# Editing a nanobody against L-rhamnose mutarotase

Target, L-rhamnose mutarotase from Thermoplasmata: MRYAFHLRLKEGSEEEYTRRHKNVWPEMLDLLKRAGIRNYSIFIDGTDVFGYWECDNPSATLSAINNSEINSKWQTFMSDIIITPPAERTGTGMDEVFYLP

Starting nanobody: QVQLQESGGGLVQPGGSLRLSCAASGFTLEDYYTSWVRQAPGEGREWVSGINGGDGSTDYADSVKGRFTIARDNVKNTLYLLMDSLKSDDTAVYYCAKGFSSSPKYGFFFAFSWGQGTQVTVSS

The predicted pose of the binder on its target:
Amino acid sequence: MRYAFHLRLKEGSEEEYTRRHKNVWPEMLDLLKRAGIRNYSIFIDGTDVFGYWECDNPSATLSAINNSEINSKWQTFMSDIIITPPAERTGTGMDEVFYLP
Amino acid sequence: QVQLQESGGGLVQPGGSLRLSCAASGFTLEDYYTSWVRQAPGEGREWVSGINGGDGSTDYADSVKGRFTIARDNVKNTLYLLMDSLKSDDTAVYYCAKGFSSSPKYGFFFAFSWGQGTQVTVSS
Repeated sequence: MRYAFHLRLKEGSEEEYTRRHKNVWPEMLDLLKRAGIRNYSIFIDGTDVFGYWECDNPSATLSAINNSEINSKWQTFMSDIIITPPAERTGTGMDEVFYLP
Repeated sequence: QVQLQESGGGLVQPGGSLRLSCAASGFTLEDYYTSWVRQAPGEGREWVSGINGGDGSTDYADSVKGRFTIARDNVKNTLYLLMDSLKSDDTAVYYCAKGFSSSPKYGFFFAFSWGQGTQVTVSS
């Protein structure tokens, strides 16, 4: 299963976003691996951030991430530079419109 | 829509107690990791406590461990923070926060919702 997302950053936060992702907490990296996330890449263009990742079992991955203390702490840490959507159904996911195996 | 409404803040003397509430709608507390975070003036947000949606296990920041208790009422869909032995360092706006969504299509790391906050002031 392949997934992509798009985020917006607050103006002036681009370098800080990059710096934080060069220093991802070891415990957060361990969570991502234990959750079965593979081929995870994040791309940035100005204040636009695009991510791509894969997993074999989406339900297991969601359960591991959604019920994680370390992800809660990481999201709190990142909340000062990411523009949070309005209080509505959360999501930054994108539709796949092309795939070449 | 996901909505979170904090209440129960106020002015309290050092050593005092407060109970914060967070009424949740648009999702079920049992399905998500939920937490309390706080922000003191001029500072970033600090994670305070969290509760696992599934098994109800709890954790706390070292700065509040032994003084604060996170709890939930699944019937009222309400998250609580019971704060005892309050100190001036606990002065902040307190927010309840919902972890991430029901589908990987919507992403994981940045789908974070919170309410408007409730002010807690601890002063002598």

## The site

At the start, the binder's CDR1, CDR2 and framework lay against a mostly helical stretch of the target, from Asn67 to Ser79. CDR3 reached a hydrophobic patch that included target Tyr3, Leu32, Tyr40, Trp53 and Leu62. Numbering is sequential along each chain and follows no antibody scheme.

All structures and effects on binding were computed from a model's assessment of the interface, and none was measured. Each trial edited the best design so far, called the parent.

## Trial 1: p.Gly54Ala and p.Lys98Glu

The variant with p.Gly54Ala and p.Lys98Glu showed essentially no change in predicted affinity, so neither edit was kept. In CDR2, alanine grazed target Asn67 as glycine had. In CDR3, Lys98 had lacked a steady partner, whereas Glu98 formed a salt bridge with target Arg89. Binder Tyr32 also gained packing against target Asn66, yet the new contacts brought no net benefit.

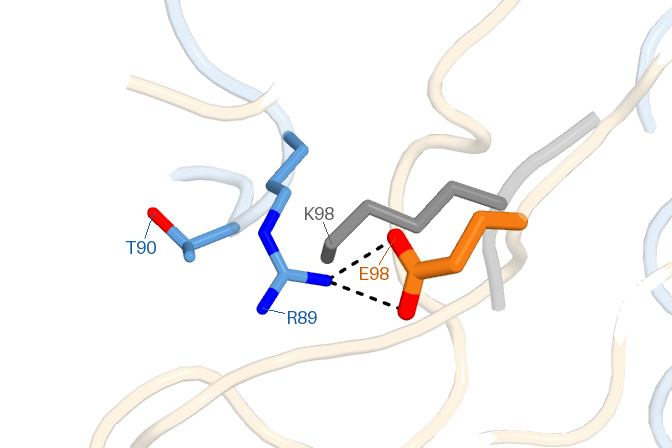
The p.Lys98Glu edit, with the old side chain gray, the new one orange, and target Arg89 and Thr90 blue. Each close-up shows one of several predicted models, with close polar atoms joined by dashes; the text counts only contacts that most of the models share.

## Trial 2: p.Ala111Phe

In the model, p.Ala111Phe appeared to leave the binder far worse at binding. Ala111 in CDR3 had lightly touched target Gln75 and Thr90, and the variant could not be placed reliably. There may have been no room for a ring.

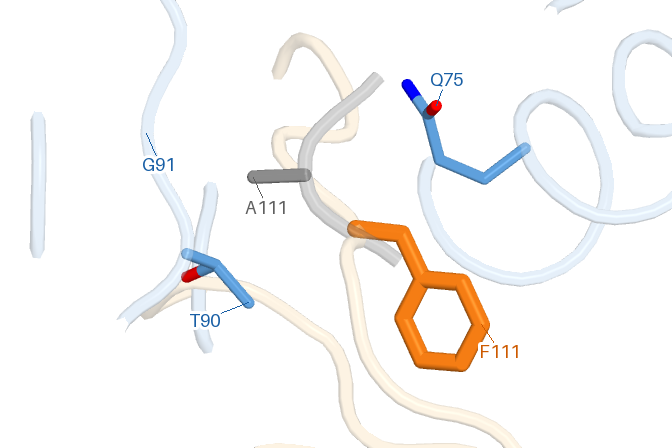
The p.Ala111Phe edit laid onto the parent's pose, beside target Gln75, Thr90 and Gly91.

## Trial 3: p.Asn52Arg

Carrying p.Asn52Arg, the binder formed a stronger predicted interaction than the parent, and replaced it. Asn52 in CDR2 had hydrogen-bonded to the backbone of target Asn67, while arginine only brushed target Asn67 and Glu69. Elsewhere, binder Phe100 gained packing against target Asn66. A positive charge may have eased repulsion between binder Asp59 and target Glu69, though no salt bridge appeared.

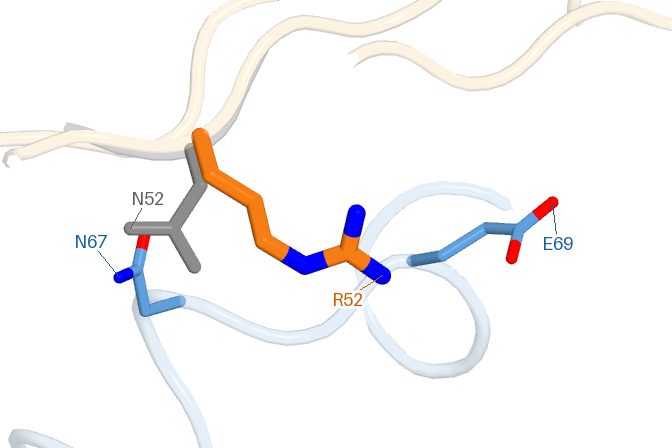
The p.Asn52Arg edit beside target Asn67 and Glu69.

## Trial 4: p.Phe100Ser

With p.Phe100Ser installed, the design was predicted to be a far inferior binder. Phe100 in CDR3 had both packed against target Asn66 and made a backbone hydrogen bond to it. With serine, no dependable pose emerged. Serine has the same backbone groups, so losing nonpolar packing was the likelier cause.

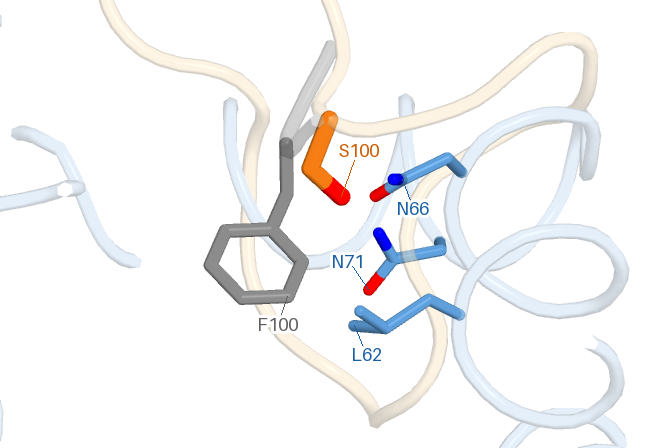
The p.Phe100Ser edit laid onto the parent's pose, near target Leu62, Asn66 and Asn71.

## Trial 5: p.Phe110Gly

Introducing p.Phe110Gly increased the computed affinity, and the edit was carried forward. The CDR3 ring had rested against target Leu7 and Gln75; glycine only skimmed target Leu7, Pro85 and Thr92. Binder Pro104 also lost its packing with target Trp53. These thinner contacts did not explain the gain, though glycine may have let the loop settle with less strain.

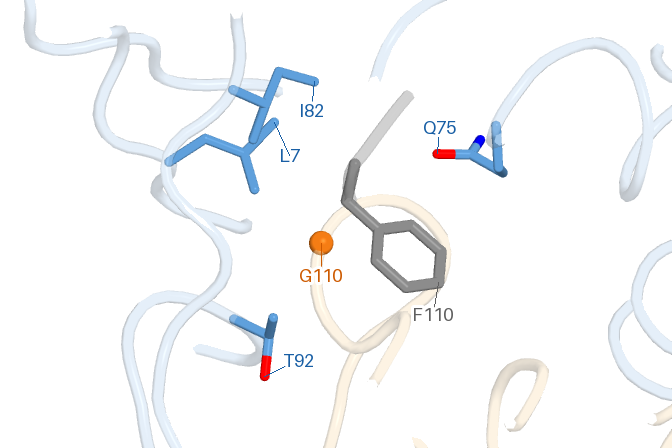
The p.Phe110Gly edit among target Leu7, Gln75, Ile82 and Thr92.

## Trial 6: p.Ser35Thr and p.Gly107Leu

Assessed against the target, the variant with p.Ser35Thr and p.Gly107Leu showed a large loss in predicted affinity. Ser35 in CDR1 had just reached target Ser72, and Gly107 in CDR3 had grazed target Thr92 and Gly93. The variant's placement was uncertain. Both edits added bulk, and either might have crowded the interface.

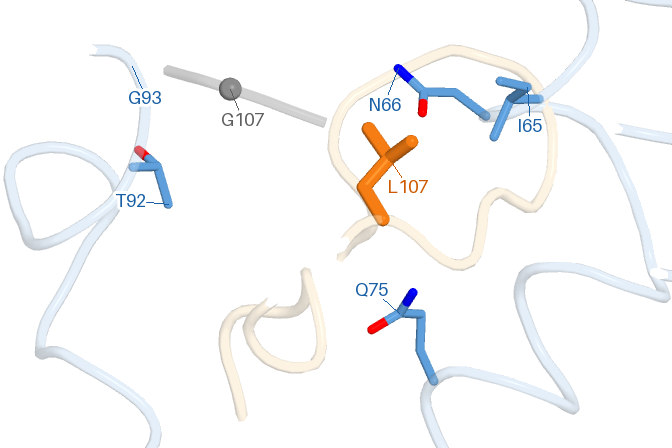
The p.Gly107Leu edit laid onto the parent's pose, near target Ile65, Asn66, Thr92 and Gly93.

## Trial 7: p.Phe100Thr

As modelled, p.Phe100Thr left the binder much worse at binding. In this parent, Phe100 lay against target Gln75 as well as Asn66 and retained its backbone hydrogen bond. Threonine, like serine, gave no trustworthy pose, suggesting that a small hydroxyl-bearing side chain suited this position poorly.

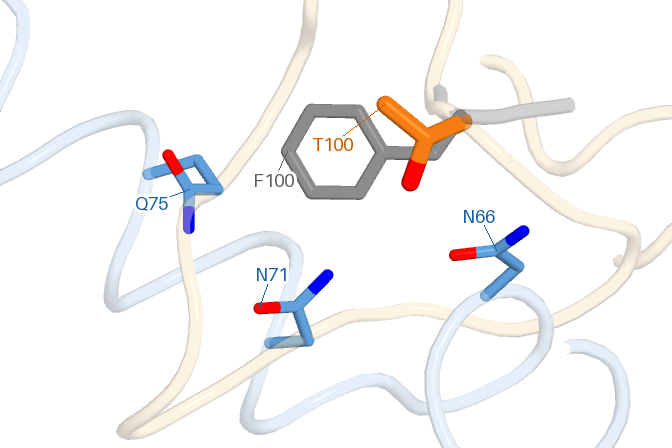
The p.Phe100Thr edit laid onto the parent's pose, near target Asn66, Asn71 and Gln75.

## Trial 8: p.Arg52Leu and p.Phe109Tyr

With p.Arg52Leu and p.Phe109Tyr, the predicted interaction was far weaker than the parent's. By now Arg52 packed against target Asn67 and hydrogen-bonded to its backbone, while Phe109 in CDR3 met target Phe5 and Tyr40. The variant found no convincing position. Leucine removed a charged hydrogen-bond donor and tyrosine added a hydroxyl, but this trial could not separate their effects.

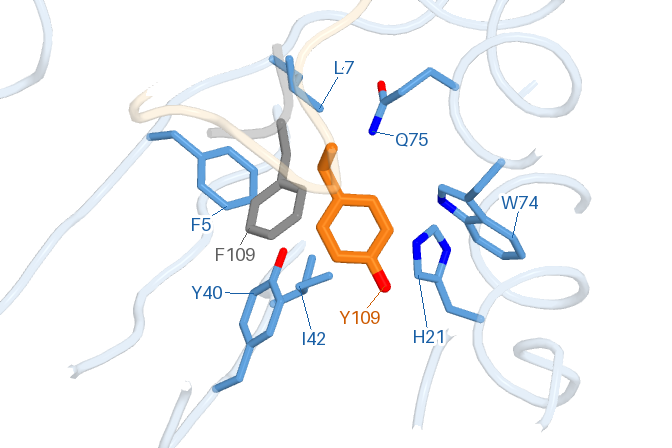
The p.Phe109Tyr edit near target Phe5, Leu7, Tyr40 and Trp74.

## Trial 9: p.Arg52Gln

With p.Arg52Gln in place, the design was expected to be a much poorer binder. Arginine had engaged target Asn67, whereas glutamine left the complex without a reliable arrangement. Glutamine can also donate hydrogen bonds, so arginine's charge or reach probably mattered in this parent.

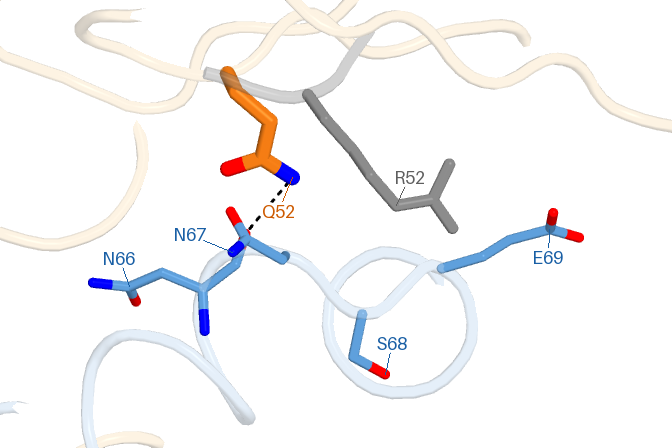
The p.Arg52Gln edit beside target Asn66, Asn67, Ser68 and Glu69.

## Trial 10: p.Phe108Ala and p.Gly110Val

Introducing p.Phe108Ala and p.Gly110Val into CDR3 decreased the predicted affinity. Phe108 had nestled against target Trp53 and Ile65, while alanine scarcely reached target Asn66. Valine turned glycine's light touches into packing against target Thr92. The cost could have come from lost hydrophobic contact at 108, reduced backbone freedom at 110, or both.

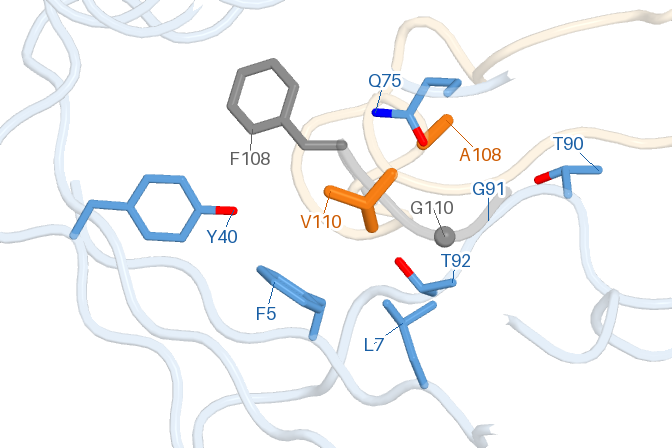
The p.Phe108Ala and p.Gly110Val edits near target Phe5, Leu7, Tyr40 and Thr92.

## Trial 11: p.Gly53Ala and p.Phe109Tyr

The variant with p.Gly53Ala and p.Phe109Tyr showed a gain in computed affinity and became the parent. Ala53 in CDR2 preserved the backbone hydrogen bond to target Asn67. Tyr109 stayed against target Phe5, exchanged target Tyr40 for Leu7, and added a backbone hydrogen bond to target Thr92. That bond or a stiffer CDR2 may have helped, but neither edit was tested alone. Tyrosine's acceptance here pointed to p.Arg52Leu as the likelier problem in trial 8.

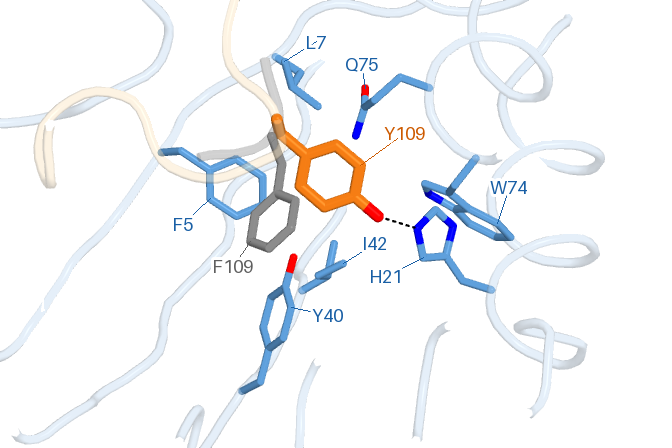
The p.Phe109Tyr edit among target Phe5, Leu7, His21 and Tyr40.

## Trial 12: p.Ala53Tyr

In the model, p.Ala53Tyr seemed to leave binding no better or worse, and alanine stayed. Tyrosine kept the backbone hydrogen bond to target Asn67 and added packing there, but binder Tyr33 lost its packing with target Glu69. The two changes may have offset each other.

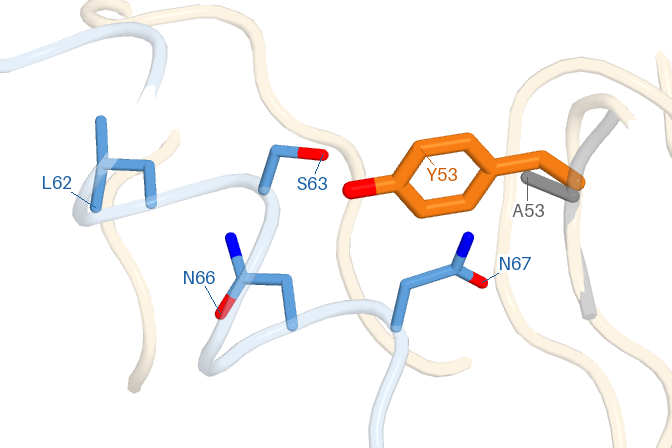
The p.Ala53Tyr edit beside target Leu62, Ser63, Asn66 and Asn67.

## Trial 13: p.Tyr33Asn

Carrying p.Tyr33Asn, the binder formed a far weaker predicted interaction than the parent. Tyr33 in CDR1 had spread across target Asn67, Ser68, Glu69 and Ser72, and without it the binder could not be positioned with confidence. Asparagine was presumably too small to replace the ring's broad face, even on this polar surface.

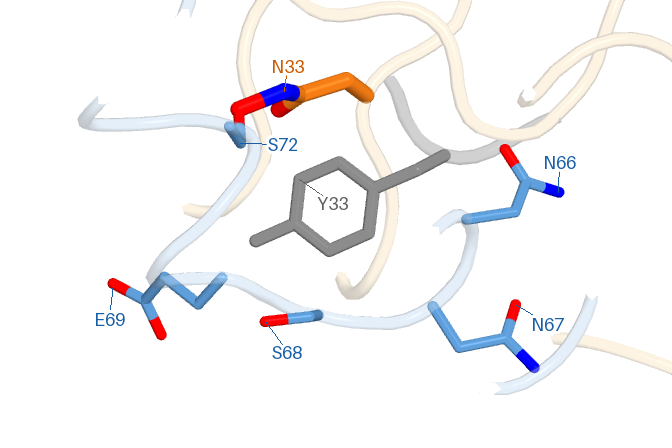
The p.Tyr33Asn edit beside target Asn67, Ser68, Glu69 and Ser72.

## Trial 14: p.Tyr109Val

With p.Tyr109Val installed, the design was predicted to be a roughly equivalent binder, so the parent stood. Valine retained the packing with target Phe5 and the backbone hydrogen bond to target Thr92, while giving up target Leu7. A smaller hydrophobic side chain apparently sufficed.

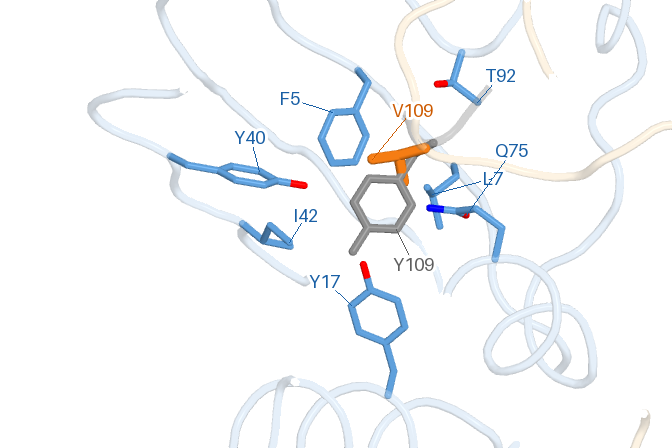
The p.Tyr109Val edit near target Phe5, Leu7, Tyr40 and Thr92.

## Trial 15: p.Ser35Tyr and p.Gly107His

Introducing p.Ser35Tyr and p.Gly107His lowered the modelled affinity. Tyr35 pressed against target Ser72, which serine had only grazed. His107 packed against target Phe5, replacing glycine's faint contacts with target Trp53, Leu62 and Asn66. Binder Tyr109 gained packing with target Tyr40 and a hydrogen bond to target Trp74, but binder Arg52 lost its bond to the backbone of target Asn67. The added bulk may have shifted the binder at CDR2's expense.

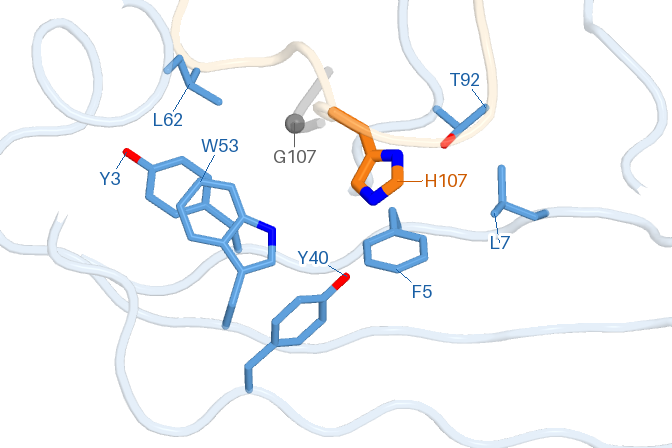
The p.Gly107His edit among target Phe5, Tyr40, Trp53 and Leu62.

## Trial 16: p.Phe100Pro

The p.Phe100Pro variant showed about the same predicted affinity as the parent and was not kept. Phe100 had packed against target Asn66 and Gln75; proline retained only the former. Unlike serine and threonine, proline offers a nonpolar ring, which may have been enough. This parent also lacked the earlier backbone hydrogen bond at 100, so the comparison was imperfect.

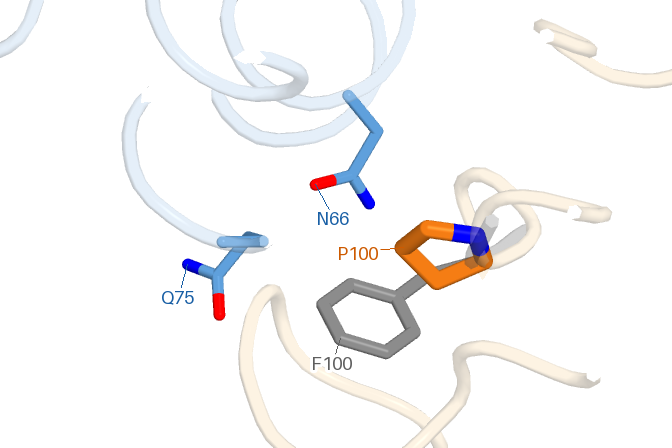
The p.Phe100Pro edit beside target Asn66 and Gln75.

## Trial 17: p.Tyr109Ile

As modelled, p.Tyr109Ile left binding about level, and tyrosine remained. Isoleucine still lay against target Phe5 and Leu7, but the backbone hydrogen bond to target Thr92 disappeared, as did binder Phe100's packing with target Gln75. Both contacts therefore seemed dispensable here.

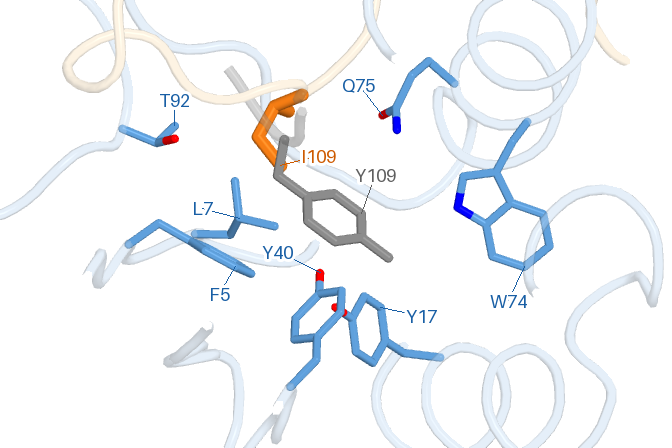
The p.Tyr109Ile edit near target Phe5, Leu7, Gln75 and Thr92.

## Trial 18: p.Ser102Gly and p.Tyr106Pro

With p.Ser102Gly and p.Tyr106Pro in CDR3, the computed interaction was far weaker than the parent's. Ser102's packing against target Ser63 gave way to glancing contacts with target Ser59, Leu62 and Asn66. Pro106 met target Tyr3 but lacked Tyr106's backbone hydrogen bond to target Thr92, and binder Pro104 lost its packing with target Leu62. Glycine loosens a backbone and proline restricts it, so either could have reshaped the loop.

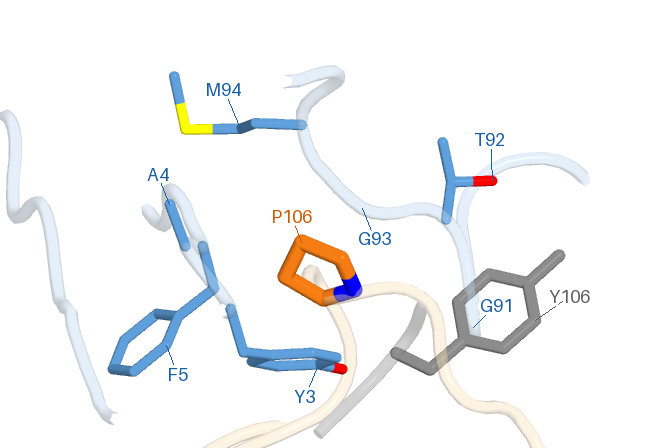
The p.Tyr106Pro edit near target Tyr3, Phe5, Thr92 and Gly93.

## The resulting design

The best design overall came from trial 11: QVQLQESGGGLVQPGGSLRLSCAASGFTLEDYYTSWVRQAPGEGREWVSGIRAGDGSTDYADSVKGRFTIARDNVKNTLYLLMDSLKSDDTAVYYCAKGFSSSPKYGFYGAFSWGQGTQVTVSS

It carried p.Asn52Arg, p.Gly53Ala, p.Phe109Tyr and p.Phe110Gly. Its predicted binding was far better than the starting nanobody's, although confidence in the interface was moderate.

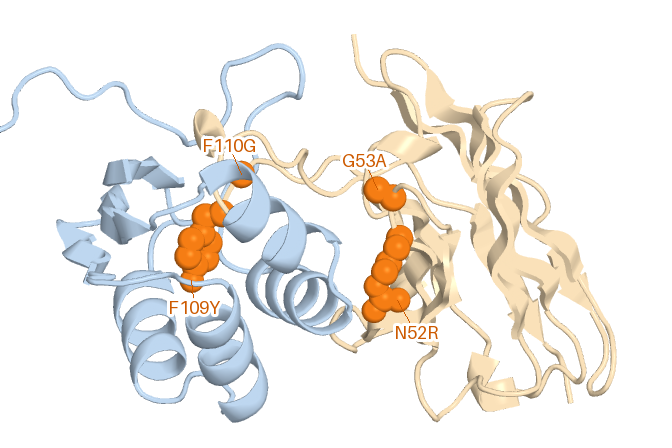
The whole final complex, with the target pale blue, the binder pale orange and side chains that differ from the start as orange spheres.

## What this target wants from a binder

Around target Asn66 to Ser72, the predictions favored a broad ring at binder position 33, arginine at 52, and nonpolar packing at 100, from phenylalanine or proline. Against target Phe5, they accepted tyrosine, valine or isoleucine at binder position 109, and next door they preferred glycine to phenylalanine at 110.

Other contacts supported the final model without being tested individually. Binder Pro104 covered target Pro58 and Leu62, binder Phe108 met target Leu32, Tyr40 and Ile65, and binder Lys105 formed a salt bridge with target Asp95. Framework Val37, Arg45 and Trp47 lined the target from Glu69 to Ser79.

The predictions disfavored asparagine at binder position 33, glutamine at 52, serine or threonine at 100, and phenylalanine at 111. Paired edits also argued against enlarging 35 and 107 together, shrinking 108 while enlarging 110, and combining glycine at 102 with proline at 106. Extra contacts alone were a poor guide to predicted affinity.